The starting design is a 122-residue nanobody directed at a DUF1488 domain-containing protein from Undibacterium arcticum. All structures and outcomes here are computed rather than measured, so every effect on binding is a prediction.

Target sequence: MDISFPRDIEAHIDPSEGVAFQAIVDGDRVWCVISREALEDHFDLTSSSGQSWVSTFNQNRGRIEEVATRLLERSSGTERLLSTGDF

Starting nanobody sequence: QVQLQESGGGLVQAGGSLRLSCAASGSTSSIYAMGWYRQAPGKEREFVATIRFLGSTDYADSVKGRFTISRDNAKNTVYLQMNSLKPEDTAVYYCAVNLLFPKGIVENVDYWGQGTQVTVSS

Structure prediction before any mutation:
Amino acid sequence: MDISFPRDIEAHIDPSEGVAFQAIVDGDRVWCVISREALEDHFDLTSSSGQSWVSTFNQNRGRIEEVATRLLERSSGTERLLSTGDF
Amino acid sequence: QVQLQESGGGLVQAGGSLRLSCAASGSTSSIYAMGWYRQAPGKEREFVATIRFLGSTDYADSVKGRFTISRDNAKNTVYLQMNSLKPEDTAVYYCAVNLLFPKGIVENVDYWGQGTQVTVSS
Repeated sequence: MDISFPRDIEAHIDPSEGVAFQAIVDGDRVWCVISREALEDHFDLTSSSGQSWVSTFNQNRGRIEEVATRLLERSSGTERLLSTGDF
Repeated sequence: QVQLQESGGGLVQAGGSLRLSCAASGSTSSIYAMGWYRQAPGKEREFVATIRFLGSTDYADSVKGRFTISRDNAKNTVYLQMNSLKPEDTAVYYCAVNLLFPKGIVENVDYWGQGTQVTVSS
């Protein structure tokens, strides 16, 4: 399975779910989301910090993409939500 | 490329119900959201409902409480359950795909279905 993470589409907030970003899985674009709770629990997202969801994602993107890779591989690309328990 | 096939339209009496279906095929993992728009004769095409790939929904005010959008991810199919239908709901209903977050405007839609006629008689 060939997995990469394109940067031509900016990560963006999904207000009900977290931060959405794209992977490429065997040449096909795939939407992924890291949940707001995962950003809070593992990447220091707090409302009091003033830090946005997207900036928290971007500062930690390497680690998030590593976890996304493992999730996509074990699910053959069908699991696309990174929950707090995946970290 | 995404292809869309709608079904379920028809003629129904006011107060009745219809269920529309739209099946997506092709590059379906790139779809952020699927939804429905409608166009009555002589009017602009307008947003009805959308469902995003993780299940969250949004509705036009005119249909809230009467219409419900849902999806079957395994079949890449969305449904629009239309209850308490009114003559004002008469329109061609179009399935729509957004590759990015849907804004509820026609210009934001990436792929359209061919449309299915819904006619509500009094």

Residues are numbered sequentially along each chain, not by an antibody scheme. All three binding loops meet a site formed mostly by target strands. In CDR1, Ser29 and Ser30 hydrogen-bond to the backbone of target Arg29, with Ser30 also bonding to target Trp31. Binder Tyr32 lies against target His12, Ala20 and Trp31 and hydrogen-bonds to Asp14. In CDR2, Phe53 and Leu54 cover a patch that includes target Trp31, Val33 and Leu81, while Ser56 bonds to target Ser16. In CDR3, the Leu99 backbone bonds to target Trp31, Leu100 touches target Ile9 and Trp31, and Phe101 rests on target His12 and Pro15.

Each trial makes one replacement in the nanobody and is compared with the baseline, the best design up to that point.

In trial 1, Tyr32Val is predicted to be strongly detrimental to binding. The variant has no reliable modeled placement on the target. Valine is probably too short to span target His12, Ala20 and Trp31, and it has no hydroxyl to offer Asp14. Tyr32 stays.

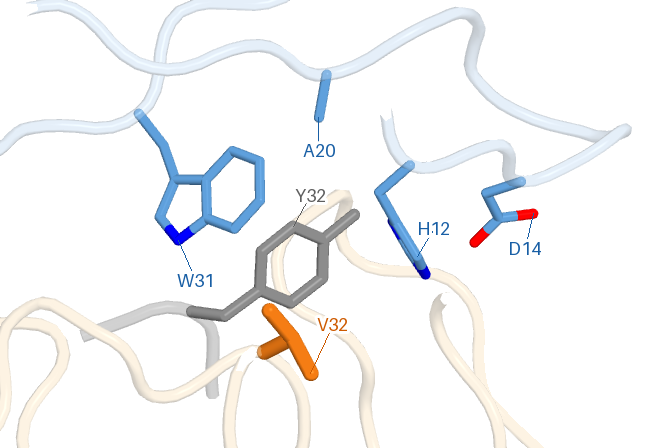
Tyr32Val beside target His12, Asp14, Ala20 and Trp31, with the old side chain in gray, the new one in orange and target residues in blue. Each close-up shows one of several predicted models, with close polar atoms joined by dashes; the text goes by what most predictions agree on, which may be fewer bonds.

In trial 2, Phe53Val yields a much looser predicted binder. The CDR2 phenylalanine lies against target Trp31 and Val33, whereas the valine variant cannot be positioned with confidence. Hydrophobic character alone seems insufficient here without the ring's reach.

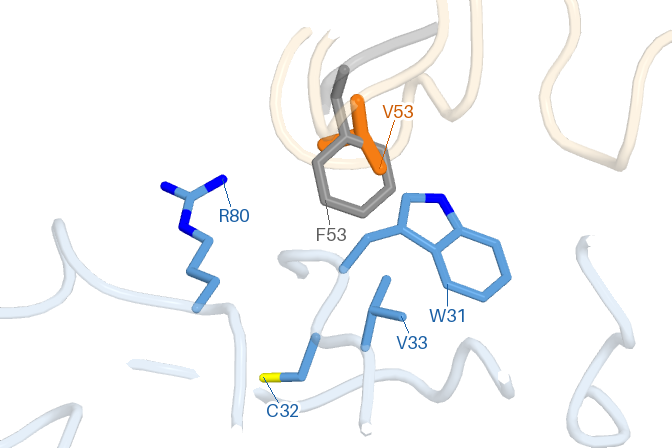
Phe53Val with target Trp31, Cys32, Val33 and Arg80.

After Phe53Leu in trial 3, the binder is expected to hold the target more loosely than the baseline does. Leucine keeps the contact with target Val33 but loses Trp31, and binder Ser29 and Ser30 lose their hydrogen bonds to target Arg29 and Trp31. With the valine result, this suggests that a large aromatic side chain is needed to reach Trp31 and may help seat CDR1. Phe53 is retained.

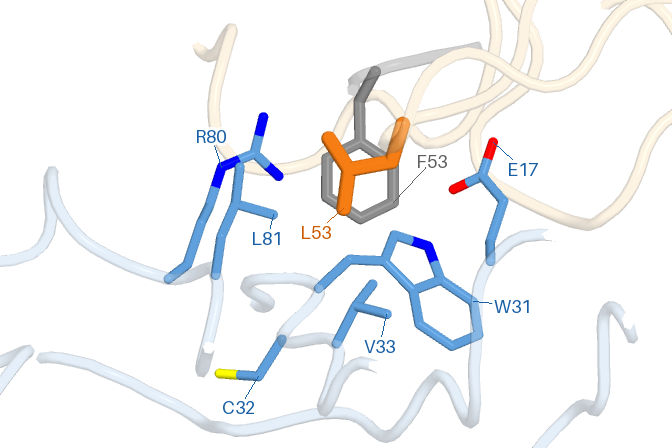
Phe53Leu with target Glu17, Trp31, Val33, Arg80 and Leu81.

If Phe101Ser is made, as in trial 4, the binder is predicted to bind far worse. No dependable binding geometry emerges. A small polar side chain presumably cannot replace the nonpolar surface that this CDR3 residue presents to target His12 and Pro15.

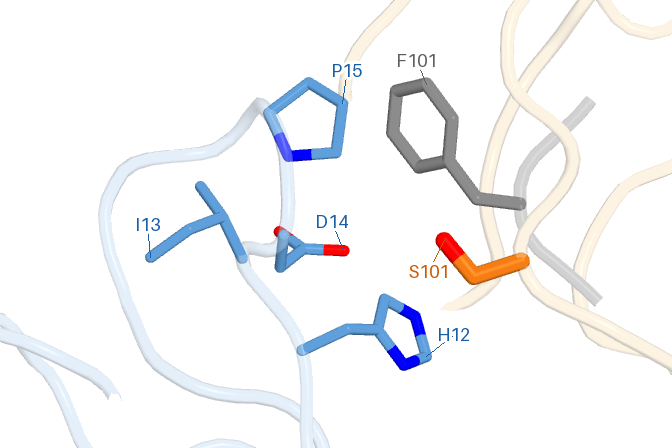
Phe101Ser with target His12, Ile13, Asp14 and Pro15.

In trial 5, Tyr32Gly is severely detrimental to computed binding, and the variant's placement is uncertain. Glycine removes both the ring that meets target His12, Ala20 and Trp31 and the hydroxyl that bonds to Asp14, probably leaving a gap. The starting design remains the baseline.

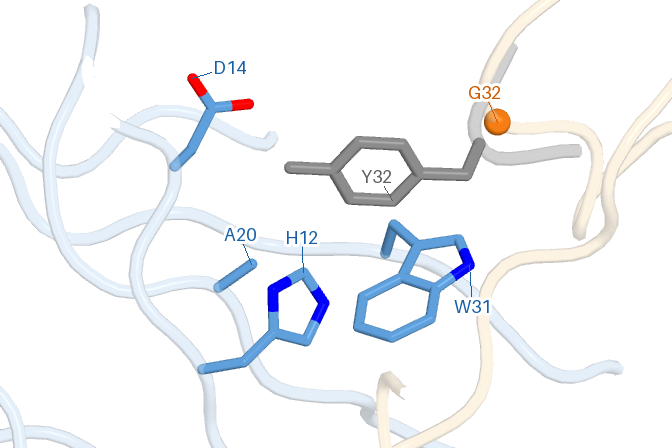
Tyr32Gly laid onto the earlier design's pose, with target His12, Asp14, Ala20 and Trp31.

In trial 6, Leu100Gln gives a tighter predicted binder. Leucine sits against target Ile9 and Trp31, while glutamine only grazes these residues and His12. Elsewhere, binder Tyr32 loses contact with His12, but binder Arg52 gains a salt bridge to target Asp14 and a hydrogen bond to Ser16. The benefit may therefore come from a shift that engages CDR2 more than from the glutamine's own contacts. This variant becomes the baseline.

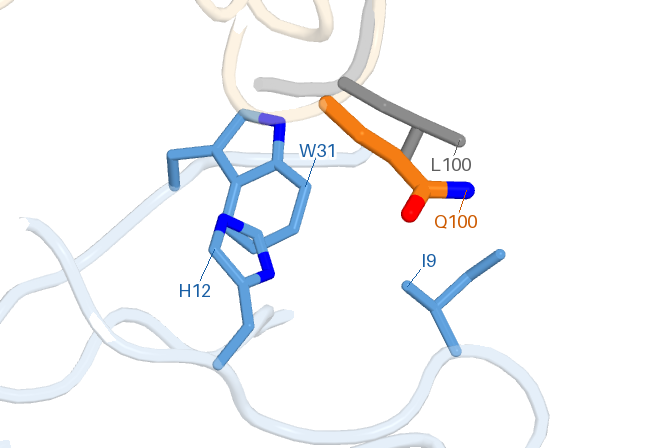
Leu100Gln with target Ile9, His12 and Trp31.

After Leu54Phe in trial 7, the modeled hold on the target is much looser. Leucine fits among target Glu17, Val33 and Leu81, but the phenylalanine variant has no trustworthy arrangement on the target. The larger, rigid ring may not fit that space, and Leu54 is kept.

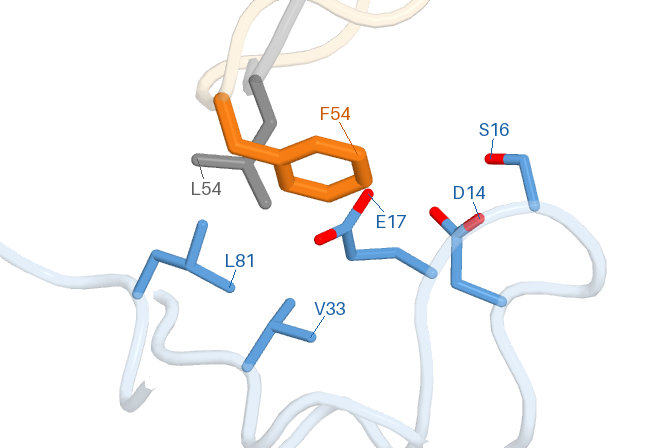
Leu54Phe with target Asp14, Ser16, Glu17, Val33 and Leu81.

With Ile105Gly in trial 8, the binder is expected to bind better. Neither residue at this CDR3 position makes lasting contact with the target. However, binder Tyr32 regains target His12, and binder Gln100 settles against His12 and Trp31. The effect appears indirect, perhaps because glycine lets the loop adopt a better-fitting shape. Gly105 joins Gln100 in the baseline.

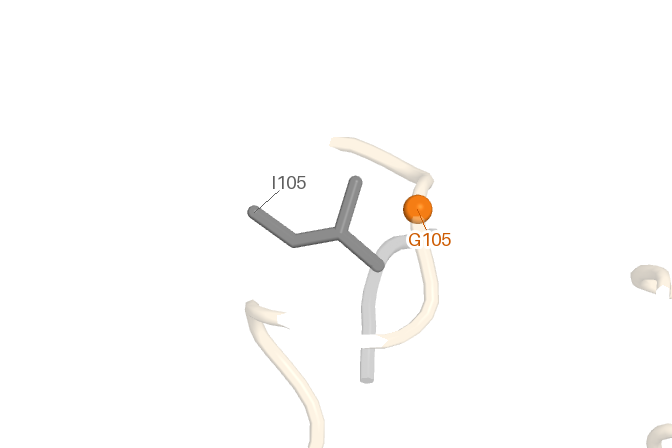
Ile105Gly, with no target residue close enough to be drawn.

In trial 9, Gln100Asn is predicted to be detrimental. The shorter amide still touches target Trp31 and forms a hydrogen bond to His12, but no longer lies against that histidine, and binder Phe101 loses a backbone hydrogen bond to His12 present in the baseline. Binder Ser29 and Arg52 add contacts with target Val30 and Asp14, respectively, which evidently do not compensate. Glutamine's length may position the neighboring backbone better, and it stays.

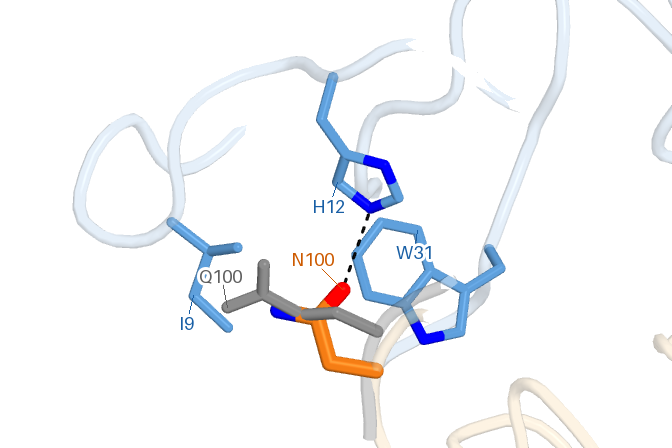
Gln100Asn with target Ile9, His12 and Trp31.

In trial 10, Leu54Arg produces a far looser binder in the prediction. Arginine still touches target Glu17 and Leu81 but loses Val33, and it forms no salt bridge with the glutamate. Binder Gln100 also loses target Trp31. Like the phenylalanine result, this suggests that the position suits a medium-sized aliphatic side chain able to nestle against Val33.

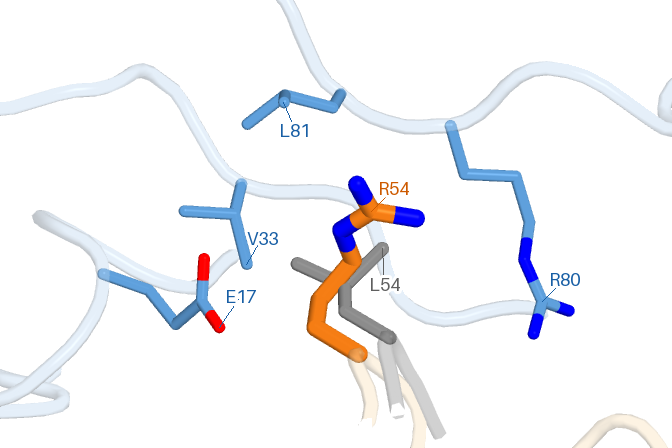
Leu54Arg with target Glu17, Val33, Arg80 and Leu81.

After Tyr32Glu in trial 11, the binder is predicted to hold on far more loosely, with no convincing bound arrangement. Glutamate lacks the ring that lies against target His12, Asp14, Ala20 and Trp31, and it would put a negative charge near Asp14 in place of a hydrogen-bond donor. Valine, glycine and glutamate all point to a need for tyrosine's combination of ring and hydroxyl, though none separates the two.

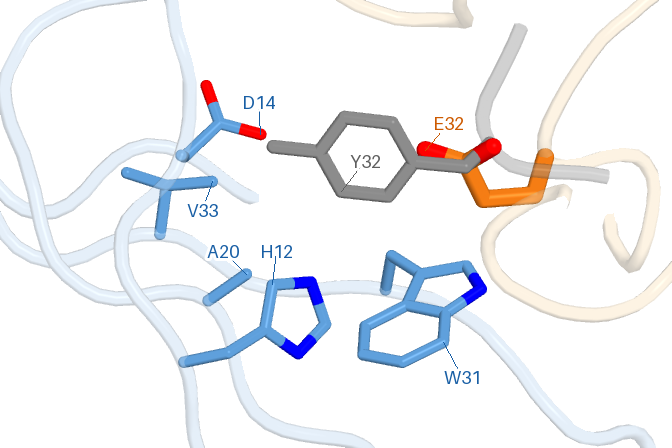
Tyr32Glu with target His12, Asp14, Ala20, Trp31 and Val33.

If Phe101Met is made, as in trial 12, computed binding is worse. Methionine keeps the contact with target Asp14 but loses Pro15 and the backbone hydrogen bond to His12. Binder Arg52 gains contact with Asp14, while binder Tyr32 loses His12 and Gln100 loses Trp31. A flexible chain may brace this stretch of the target less well than a ring does. The baseline is unchanged.

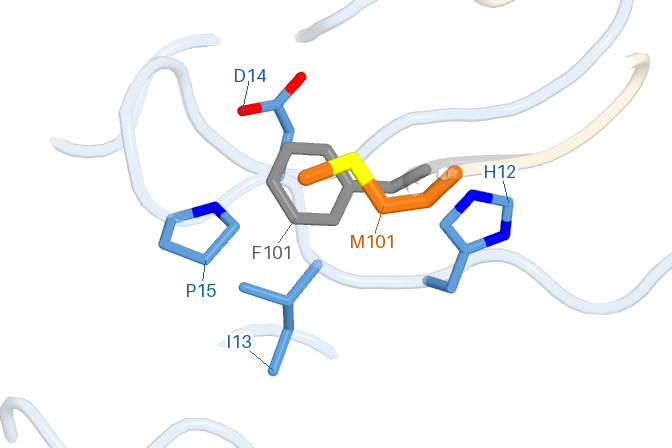
Phe101Met with target His12, Ile13, Asp14 and Pro15.

In trial 13, Ser29Arg is unfavorable for predicted binding. The CDR1 serine's hydrogen bond to the target Arg29 backbone gives way to a salt bridge with target Asp28, contact with Val30, and hydrogen bonds to Trp31, Gly77 and Arg80. Binder Arg52 also gains contact with target Asp14. However, binder Tyr32 loses its contact with target His12, Phe101 its backbone bond to His12, and Gln100 its contact with Trp31. The new interactions may pull the binder out of position elsewhere, and Ser29 is retained.

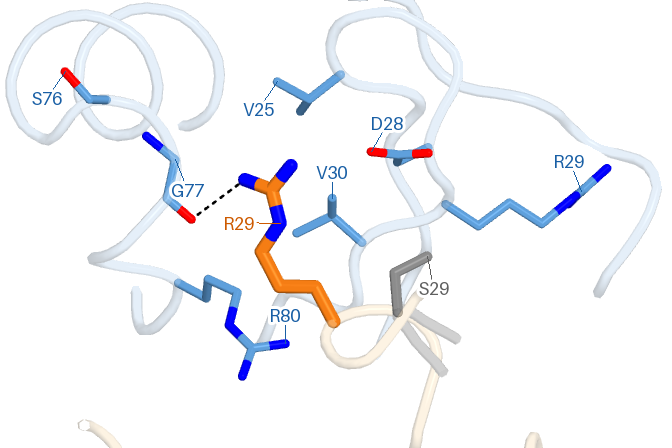
Ser29Arg on the binder, with target Asp28, Arg29, Val30, Gly77 and Arg80.

In trial 14, Ser56Gly yields a binder predicted to be about equivalent to the baseline. The CDR2 serine, by now hydrogen-bonded to target Glu17, gives way to a glycine with no persistent target contact. That bond seems to contribute little, possibly because water can replace it. With no clear gain, Ser56 stays.

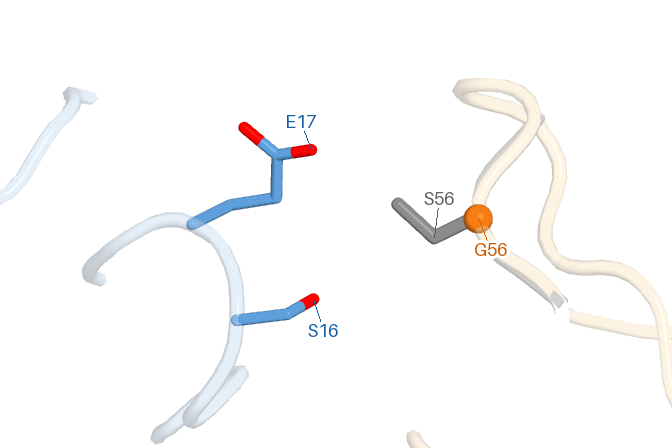
Ser56Gly with target Ser16 and Glu17.

After Arg52Lys in trial 15, the expected hold on the target is looser. Lysine preserves the salt bridge to target Asp14 and the hydrogen bond to Ser16, and it also lies against Asp14, while binder Tyr32 loses His12. These contacts do not fully explain the decline, although arginine's broad guanidinium group may offer better bonding geometry. Arg52 is kept.

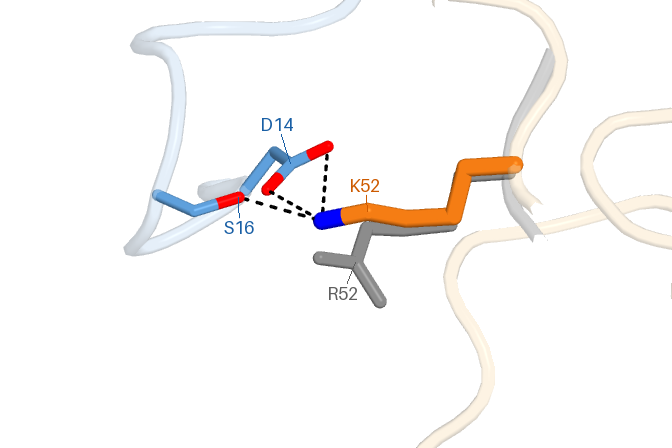
Arg52Lys with target Asp14 and Ser16.

With Phe101Pro in trial 16, the binder is predicted to bind better. Proline gives up target Pro15 and the backbone hydrogen bond to His12, instead lying along His12, Ile13 and Asp14. Binder Arg52 gains contacts with target Asp14 and Glu17. Binder Tyr32 loses His12 and Gln100 loses Trp31, as with methionine, so those losses alone do not decide the outcome. Unlike serine or methionine, proline offers a compact, rigid ring that may both fit the strand and steady CDR3. The replacement is carried forward.

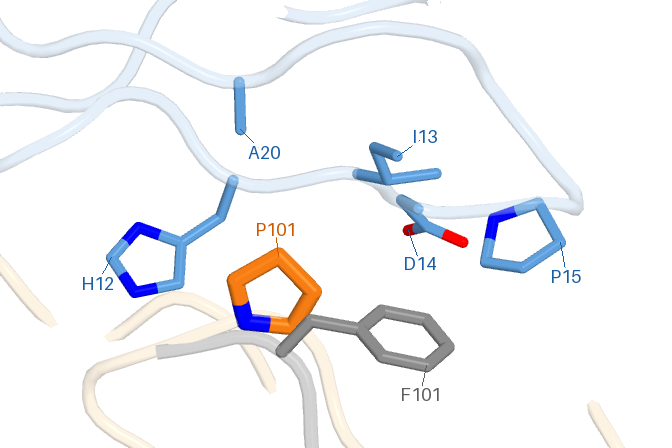
Phe101Pro with target His12, Ile13, Asp14, Pro15 and Ala20.

The best design overall combines Leu100Gln, Phe101Pro and Ile105Gly, all in CDR3. It is predicted to bind far better than the starting design, and its interface is modeled with confidence.

Final nanobody sequence: QVQLQESGGGLVQAGGSLRLSCAASGSTSSIYAMGWYRQAPGKEREFVATIRFLGSTDYADSVKGRFTISRDNAKNTVYLQMNSLKPEDTAVYYCAVNLQPPKGGVENVDYWGQGTQVTVSS

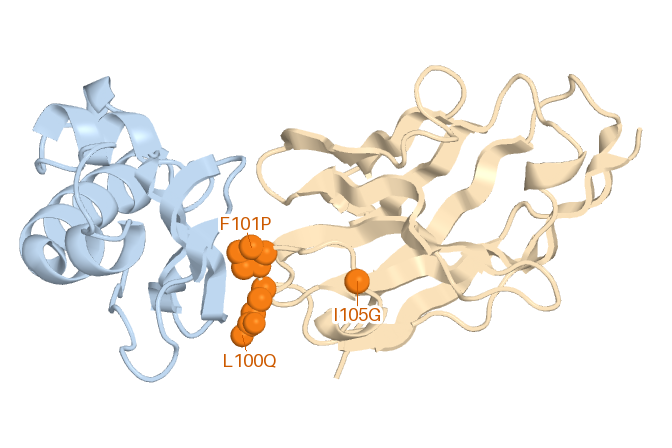
The whole final complex, with the target in pale blue, the binder in pale orange and side chains that differ from the start as orange spheres.

For this target, the predictions favor a binder that covers Trp31 and Val33 while supplying polar partners for Asp14. The binder carries this interface with tyrosine at 32 for its ring and hydroxyl, an aromatic side chain at 53, a medium-sized aliphatic one at 54, and arginine at 52 for the salt bridge. Ser29, Ser30 and the Leu99 backbone provide hydrogen bonds around target Arg29 and Trp31. In CDR3, the models prefer glutamine at 100 beside target His12, a ring at 101 with proline ahead of phenylalanine, and glycine at 105, away from the interface. Binder position 56 tolerates losing its side chain.

The predictions disfavor small or acidic residues at binder position 32, aliphatic ones at 53, larger ones at 54, and serine or methionine at 101. They also caution against the seemingly conservative lysine at 52 and asparagine at 100, and against arginine at 29, whose added local contacts come with losses around target His12 and Trp31.